# Designing an antibody Fv against a Bacillus PRD domain

The target, a PRD domain-containing protein from an unclassified Bacillus (possibly just one domain): MNRDDLNERLRVLQFSNTITAEAAQITVKAYGHLTATLSREDILQGEMLFTHLPMALSRLASGENIENPPAQVLQEALNAGYADEARNEVSYIEEQWGRALPDAEKGYLMIHYSLVFQVNTGGETG

The starting antibody Fv: VH: QVQLQQSGAELVKPGASVKLSCKASGYNFKYVDINWVRQRPEQGLEWIGWILLSSTLPQYNEKFKGKATLTTDTSSSTAYMQLSRLTSEDSAVYFCAREQRYYYFDYWGQGTLVTVSA VL: DIVMTQSPATLSVTPGDRVSLSCRASQSNFLGVHWYQQKSHESPRLLIKYSNILESGIPSRFSGSGSGSDFTLSINSVEPEDVGVYYCQNTLNFITTFGAGTKLELK

The predicted pose of the binder on its target:
């Protein structure tokens, strides 16, 4: 996923009122933060992460809650060796959002970021 | 009660198009993906693509690009799949299935039989 | 794209047998695989999610195991109602792939 792919996806989601303008803006910043962290101009296998993130922020704006991810899946993500990097990206999102994310949304973002870090930093090729 | 109700069987000629529907009920439809799956006679399951029910954002299996077109009507909670330029190889049962951010399909429609015959 | 390879293609068993169905993914991820049962003339039914988590309402004789690229669905005592085709599924970056299926039949 490159910057143009991201912008087109966010445009479609905004046009359908699936995400808010604020969620789109924060997602662009999160993408830029991740590309800088990885020293990459594109994100391998980033489509799932950068679709779920603006939808998560839009749920929070509307007050919707979700169930926690399965504990075993979250533990596998944390054990993949990228927990600190993923936590740093989630903290950046919380700074841009201006408040903490609920545990369920944070858990899913930790899973998605861990997968993306694994693919983009020379973990097992996925 | 969660339900995915699919449209009835279709008998069509080669070269025609058909539009199948999948009406969702019994749950909150926001941020729900509807996936489409083909099963040809005596064959396995083939993923066609998904569409976010609240938007016009589809994703396709490359094999089905140009064959299948996914759309939604959010006011009626209905997903549609149009199959174009039908051939006998398109004769199959077509399922819709729900995915709600968990990467698995927890509810399935009953399937729609499409028969392409000269 | 991920290739999902299931074996055996067909398994003939006697009620009470313990059976194992194999699924191998061409690429691994820690989200694993999901397992479905399809009985004759029915829609698929979710059995197991994330390789080893049993779906609510599914009998405890079903279990899943495996990690990386190799996964197993086990039935510890087959019942006549278990006849059908079993599919494994993976989703990676929104792309969903099913295995070709394992047909379970009784002798």
């Amino acid at each position: 996923m490159n910057r143009d792919d991201l912008n087109e996806r966010l445009r479609v989601l905004q046009f359908s009122n699936t995400i808010t303008a604020e969620a789109a803006q924060i997602t662009v910043k999160a993408y830029g933060h991740l590309t800088a962290t990885l020293s990459r101009e594109d994100i391998l296998q980033g489509e799932m992460l950068f679709t779920h993130l603006p939808m998560a922020l839009s749920r929070l704006a509307s007050g919707e809650n979700i169930e926690n991810p399965p504990a075993q899946v979250l533990q596998e993500a944390l054990n993949a060796g990228y927990a600190d990097e993923a936590r740093n990206e989630v903290s950046y999102i919380e700074e841009q959002w201006g408040r903490a994310l609920p545990d369920a949304e944070k858990g899913y973002l930790m899973i998605h970021y861990s997968l993306v870090f694994q693919v983009n930093t020379g973990g097992e090729t996925g | 009660q969660v339900q995915l109700q699919q449209s009835g069987a279709e008998l069509v000629k080669p070269g025609a198009s058909v539009k199948l529907s999948c009406k969702a009920s019994g749950y909150n439809f926001k941020y729900v993906d509807i996936n489409w799956v083909r099963q040809r006679p005596e064959q396995g399951l083939e993923w066609i693509g998904w569409i976010l029910l609240s938007s016009t954002l589809p994703q396709y299996n490359e094999k089905f690009k140009g064959k299948a077109t996914l759309t939604t009507d959010t006011s009626s909670s209905t997903a549609y799949m149009q199959l174009s330029r039908l051939t006998s190889e398109d004769s199959a049962v077509y399922f819709c299935a729900r995915e709600q951010r968990y990467y698995y399909f927890d509810y399935w429609g009953q399937g729609t039989l499409v028969t392409v015959s000269a | 794209d991920i290739v999902m390879t299931q074996s055996p293609a067909t398994l003939s068993v006697t009620p009470g047998d313990r059976v194992s169905l194999s699924c191998r993914a061409s690429q691994s991820n820690f989200l694993g695989v999901h397992w479905y049962q399809q009985k004759s003339h029915e829609s698929p039914r979710l059995l197991i999610k994330y390789s080893n988590i049993l779906e609510s309402g599914i009998p405890s004789r079903f279990s899943g195991s495996g990690s990386g690229s190799d996964f197993t669905l086990s039935i510890n005592s087959v019942e006549p109602e278990d006849v059908g085709v079993y599919y494994c599924q993976n989703t990676l970056n929104f792309i969903t792939t099913f295995g070709a299926g394992t047909k379970l039949e009784l002798k």

The site is mostly helical, with hydrophobic residues such as Met48, Met55 and Leu115, and loops contribute Thr18, Ile66 and Pro70. Heavy- and light-chain residues carry the prefixes H: and L:, and unprefixed residues are the target's. Numbering is sequential along each chain.

All structures and outcomes here are computed, not measured. Each variant is built on the running best and compared with it.

## Aromatic contacts and CDR-H2

The effect of changing H:tyrosine 103 to tryptophan and L:tyrosine 50 to proline is that predicted binding gets much weaker. Originally, H:Tyr103 in CDR-H3 touches Met48 and hydrogen-bonds to His112, while L:Tyr50 in CDR-L2 rests on Pro70 and Val73. The variant cannot be placed reliably, leaving the cause unresolved.

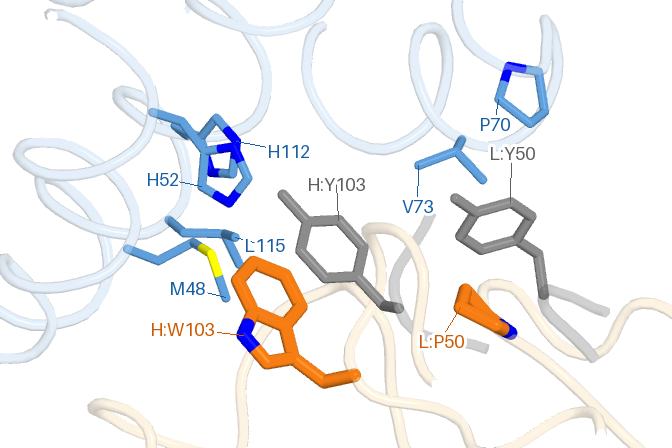
H:Tyr103 to tryptophan and L:Tyr50 to proline near Met48, Pro70, Val73 and His112, with old side chains gray, new ones orange and target residues blue. In every panel, a dashed line is a polar contact in that particular model; the description keeps to bonds found in a majority of the models.

Once H:glutamine 59 to serine is introduced, the Fv becomes a weaker predicted binder. This CDR-H2 glutamine grazes Arg9, whereas the shorter serine makes no lasting contact. So small a loss hardly explains the result.

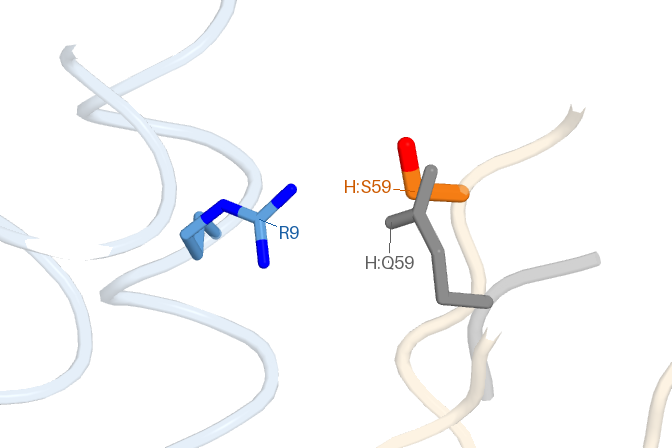
H:Gln59 to serine near Arg9.

If you change H:serine 54 to histidine and L:phenylalanine 30 to leucine, predicted binding goes down. In CDR-H2, histidine trades serine's hydrogen bonds with Thr18 for packing and a bond to the Ser16 backbone. In CDR-L1, the smaller leucine keeps Ala77, Ala80, Ser114 and Leu115 but loses Glu76. Either loss could matter.

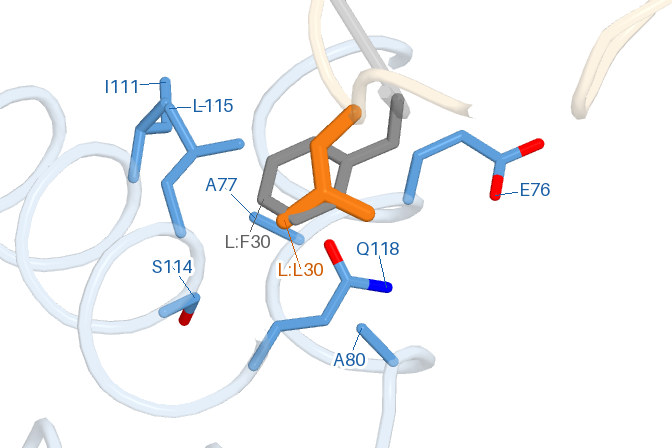
L:Phe30 to leucine near Glu76, Ala77, Ala80, Ser114 and Leu115.

## The CDR-H3 loop

The effect of changing H:glutamate 99 to asparagine is that predicted binding gets stronger. Neither residue holds a contact with the target, so any explanation is indirect: perhaps removing a charge helps the loop settle. This variant becomes the running best.

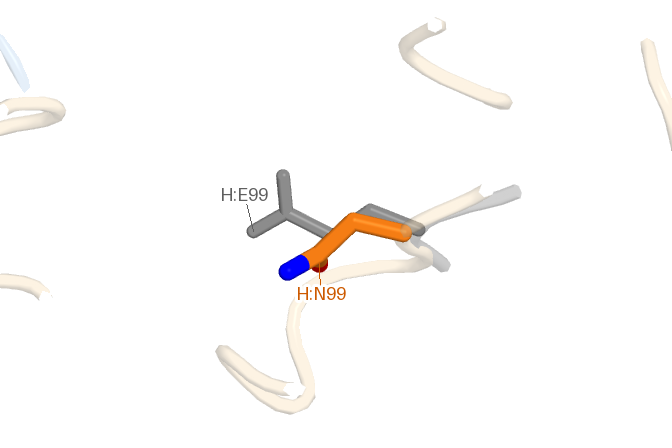
H:Glu99 to asparagine, with no target residue close enough to draw.

Once H:arginine 101 to histidine is introduced, the Fv is predicted to bind far more weakly. Arginine touches Ile66 but sits near the like-charged Arg59; histidine lies against His52 and Tyr108 instead. Meanwhile, L:Asn93 loses its hydrogen bonds to Glu47 and Met48, which may outweigh any relief from repulsion in this design.

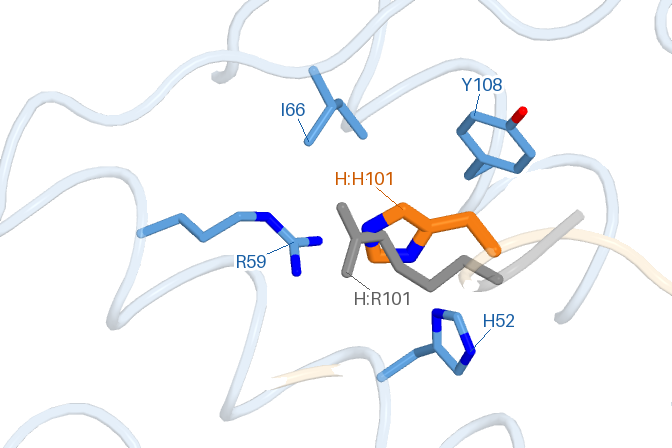
H:Arg101 to histidine near His52, Arg59, Ile66 and Tyr108.

## The loops around CDR-H3

If you change H:tyrosine 31 to serine and H:leucine 57 to phenylalanine, expected binding drops. In CDR-H1, tyrosine covers Thr18, Met55 and Arg59 and hydrogen-bonds to Glu64, all of which serine loses. In CDR-H2, phenylalanine keeps Arg9 and exchanges Leu13 for Val12. The lost tyrosine is the likelier cause, though it is not isolated.

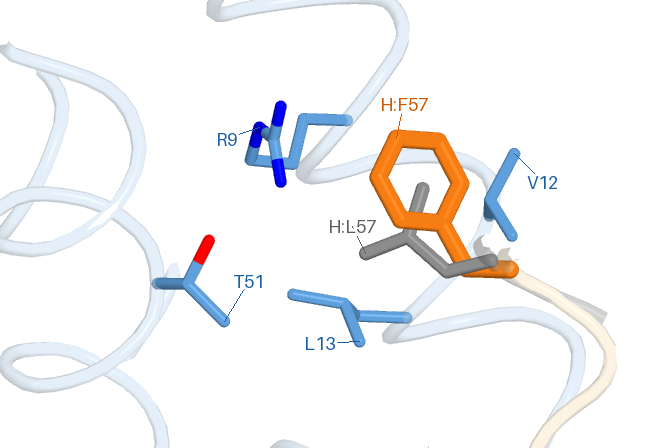
H:Leu57 to phenylalanine near Arg9, Val12 and Leu13.

The effect of changing H:serine 54 to threonine and L:leucine 92 to glycine is that modelled binding gets much weaker. Threonine preserves the Thr18 hydrogen bond, while glycine in CDR-L3 gives up leucine's contact with Leu115 and only brushes Met48. Lost packing, a looser loop or threonine's extra methyl could each contribute.

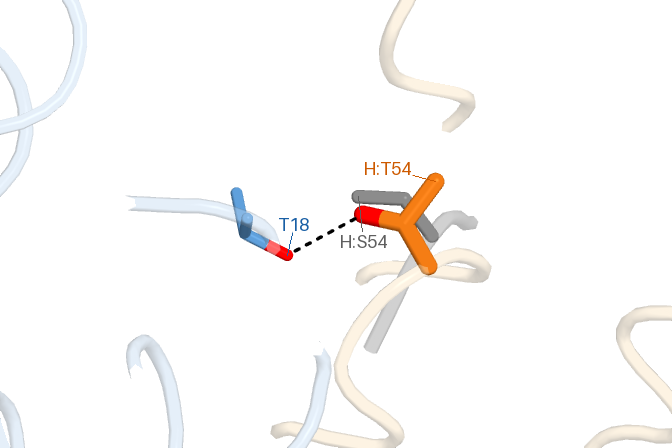
H:Ser54 to threonine beside Thr18.

Once H:arginine 101 to valine and L:tyrosine 50 to valine are introduced, the Fv becomes a far weaker predicted binder. The long original side chains reach Ile66 and the Pro70–Val73 patch, respectively. Short valines may not, but no dependable complex emerges to show this.

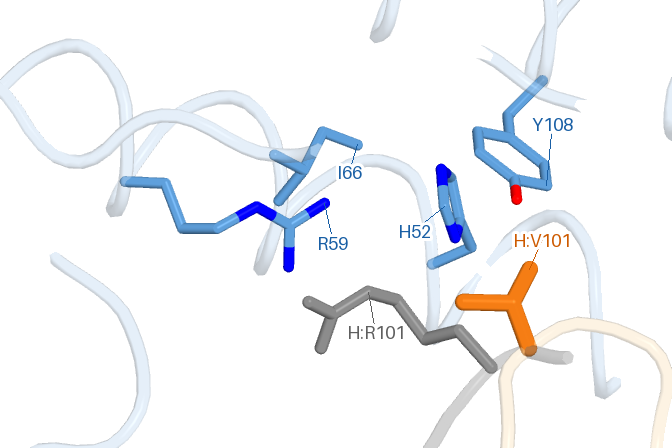
H:Arg101 to valine, laid onto the earlier pose, near His52, Arg59, Ile66 and Tyr108.

If you change only L:tyrosine 50 to alanine, predicted binding falls sharply. Alanine leaves Pro70 and scarcely reaches Val73, and H:Tyr103 also loses its hold on His112. The tyrosine ring probably both covers this nonpolar patch and steadies the neighbouring interface.

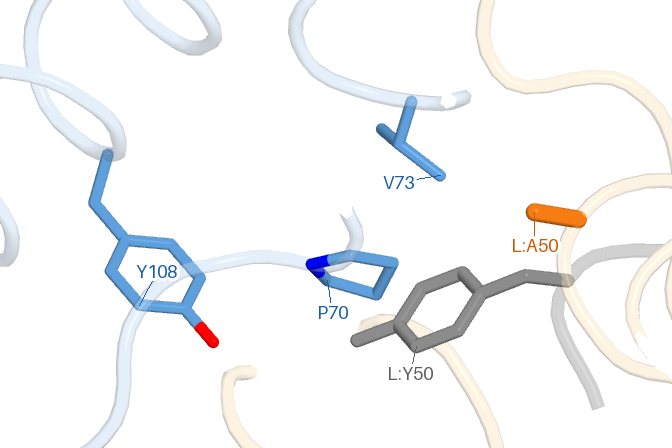
L:Tyr50 to alanine near Pro70, Val73 and Tyr108.

Changing H:lysine 30 to arginine and L:glutamine 27 to leucine leaves predicted binding about the same. In CDR-H1, arginine turns a marginal contact with Glu64 into a salt bridge. In CDR-L1, leucine drops faint contacts with Gln45 and Val119, and elsewhere H:Tyr103 leaves Met48. Gains and losses may cancel, and neither replacement is kept.

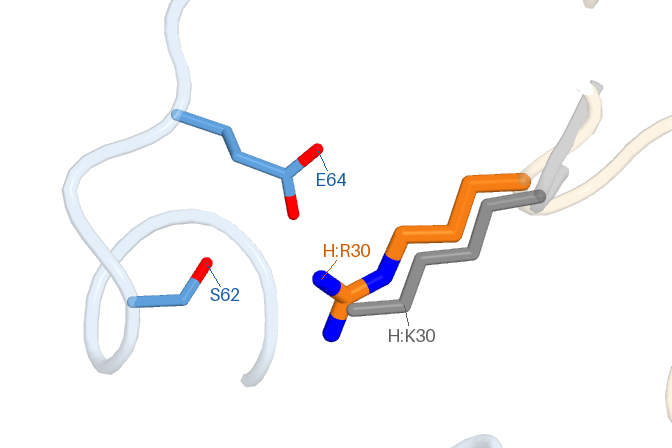
H:Lys30 to arginine near Ser62 and Glu64.

## The methionine surface and its neighbours

Once H:aspartate 33 to phenylalanine and L:threonine 91 to tyrosine are introduced, the Fv becomes a tighter predicted binder. Neither original residue engages the target steadily. Now H:Phe33 in CDR-H1 meets His52 and Met55, L:Tyr91 in CDR-L3 meets Met48, and L:Phe94 gains His52. Aromatic rings suit flexible, nonpolar methionines and plausibly fill empty space here. The pair shares the credit and joins the running best.

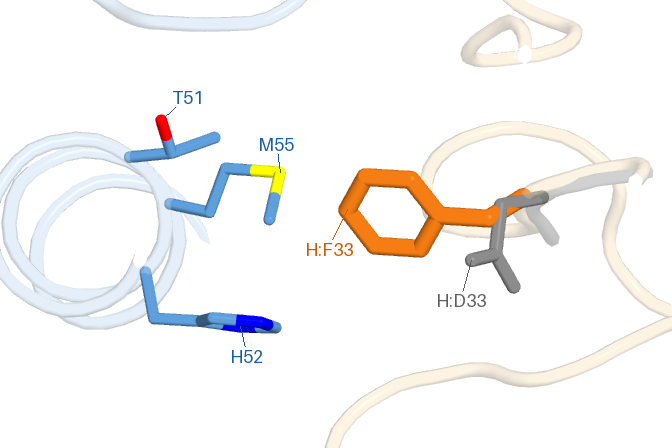
H:Asp33 to phenylalanine near Thr51, His52 and Met55.

If you change H:serine 54 to isoleucine, predicted binding goes down steeply. Isoleucine touches Thr18 but cannot hydrogen-bond through its side chain, and H:Lys30 and H:Tyr31 both lose Thr18. With the histidine and threonine variants, this suggests a spot suited to a small hydroxyl side chain.

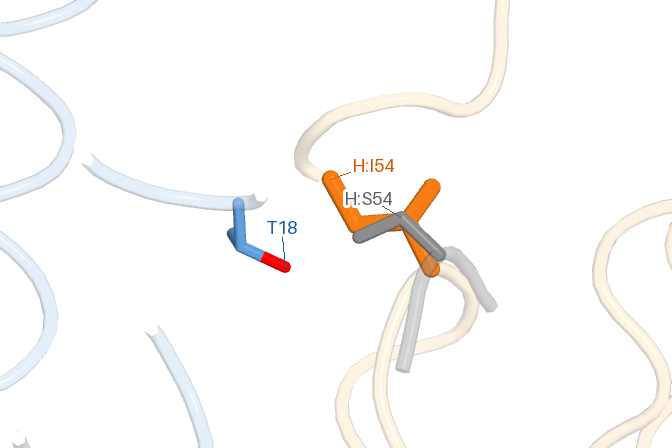
H:Ser54 to isoleucine beside Thr18.

The effect of changing H:proline 58 to threonine and H:arginine 101 to histidine is that computed binding gets stronger. Neither proline nor threonine at this CDR-H2 position holds a target contact. Histidine keeps the Ile66 and Tyr108 contacts that arginine now makes, and H:Tyr103 gains Tyr108. Both replacements enter the running best.

Histidine alone fared badly earlier, but this time L:Asn93 keeps its hydrogen bonds. The difference may come from H:Thr58 or from the recently added aromatic rings.

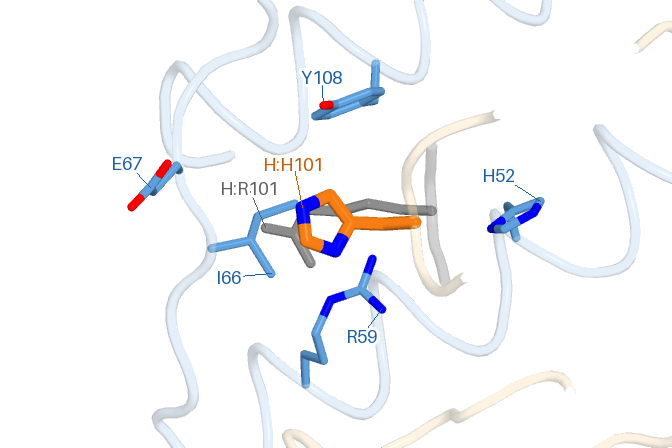
H:Arg101 to histidine near His52, Arg59, Ile66 and Tyr108.

Once H:histidine 101 to aspartate and L:isoleucine 53 to valine are introduced, the Fv is expected to bind more weakly. Aspartate forms a salt bridge with Arg59 but abandons Ile66 and Tyr108. Valine in CDR-L2 loses Pro70 and barely reaches Gln72. The new charge pair apparently cannot repay the combined loss of packing.

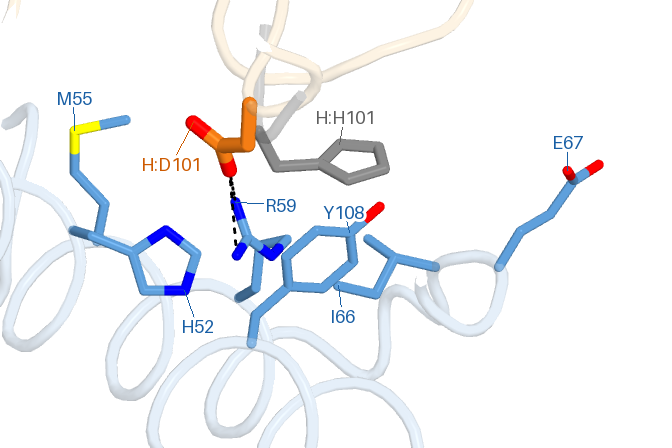
H:His101 to aspartate near Arg59, Ile66 and Tyr108.

If you change H:phenylalanine 33 to tyrosine, predicted binding stays roughly put. The ring keeps Met55 and exchanges His52 for Thr51, while the added hydroxyl finds no hydrogen bond on the target. Either ring seems adequate, and phenylalanine stays.

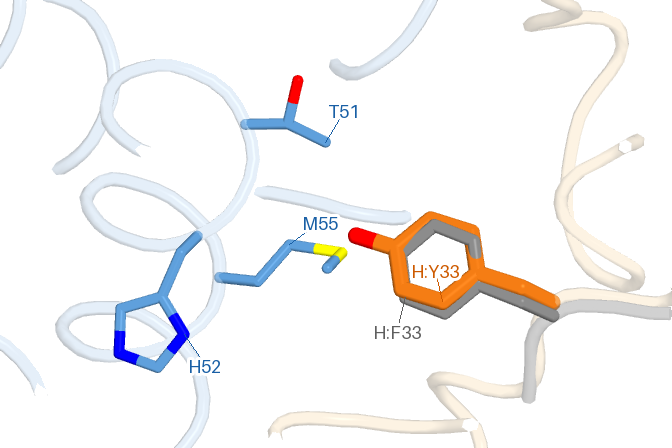
H:Phe33 to tyrosine near Thr51, His52 and Met55.

## The light-chain loops

The effect of changing L:leucine 31 to phenylalanine and L:tyrosine 50 to histidine is that predicted binding gets weaker. In CDR-L1, phenylalanine extends leucine's Leu115 contact to Val73, Tyr108, Ile111 and His112. Histidine retains Pro70 and Val73 and adds a backbone hydrogen bond with Gln72. However, H:His101 loses Tyr108 and H:Tyr103 loses Ile111, so the bulkier phenylalanine may be competing with CDR-H3.

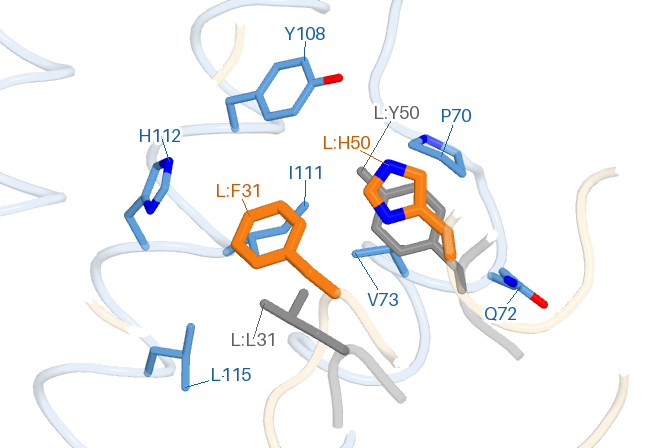
L:Leu31 to phenylalanine and L:Tyr50 to histidine near Pro70, Val73, Tyr108, Ile111 and Leu115.

Once L:isoleucine 53 to threonine and L:phenylalanine 94 to aspartate are introduced, the Fv becomes a weaker predicted binder. Threonine hydrogen-bonds to Gln72 but loses Pro70. In CDR-L3, aspartate touches Gln45 and bonds to the Glu47 backbone, yet gives up Met48, Thr51 and His52 and puts a negative charge near a glutamate. These polar contacts seem poor substitutes for nonpolar packing.

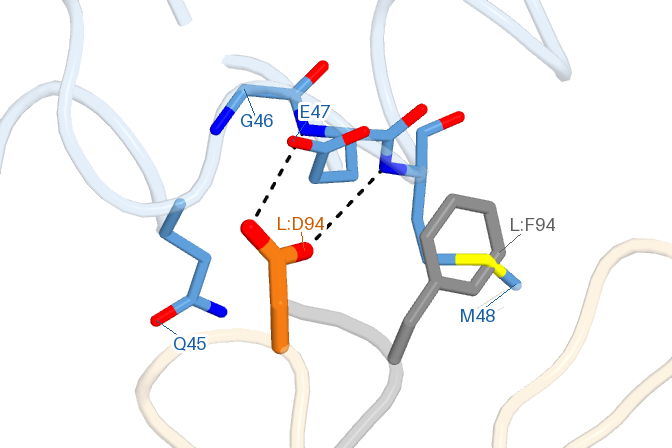
L:Phe94 to aspartate near Gln45, Glu47 and Met48, with the old binder laid onto the new pose.

## The whole interface

The overall best design is: VH: QVQLQQSGAELVKPGASVKLSCKASGYNFKYVFINWVRQRPEQGLEWIGWILLSSTLTQYNEKFKGKATLTTDTSSSTAYMQLSRLTSEDSAVYFCARNQHYYYFDYWGQGTLVTVSA VL: DIVMTQSPATLSVTPGDRVSLSCRASQSNFLGVHWYQQKSHESPRLLIKYSNILESGIPSRFSGSGSGSDFTLSINSVEPEDVGVYYCQNYLNFITTFGAGTKLELK

It carries H:Phe33, H:Thr58, H:Asn99, H:His101 and L:Tyr91. Its modelled interface is confident, and it is predicted to bind far better than the start.

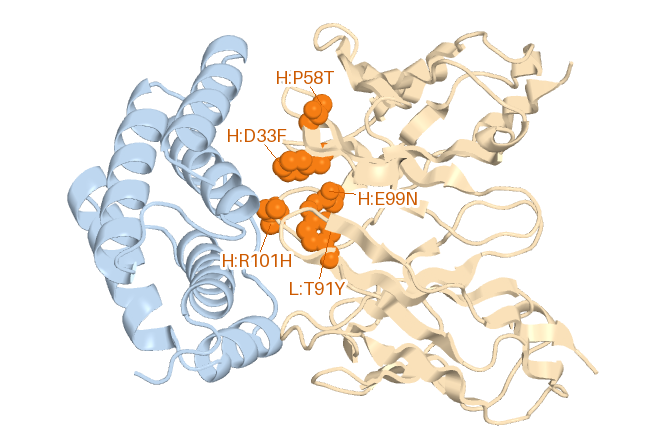
The final complex, with the target pale blue, the binder pale orange and side chains that differ from the start as orange spheres.

The predictions favor aromatic cover over Met48, His52 and Met55, supplied together by H:Tyr31, phenylalanine or tyrosine at H:33, L:Tyr91 and L:Phe94. The clearest single preferences are tyrosine at L:50 against Pro70 and Val73, serine at H:54 beside Thr18, and, for less evident reasons, asparagine over glutamate at H:99 and glutamine over serine at H:59.

The best design also retains H:Tyr103 against His112, L:Phe30 and L:Leu31 against Leu115, L:Ile53 against Pro70, and L:Asn93 bonded to Glu47 and Met48. Histidine at H:101 is favored only alongside the other retained replacements.

The predictions argue against shrinking the contacting rings, enlarging H:Ser54, crowding CDR-H3, or trading nonpolar packing for a salt bridge or hydrogen bond.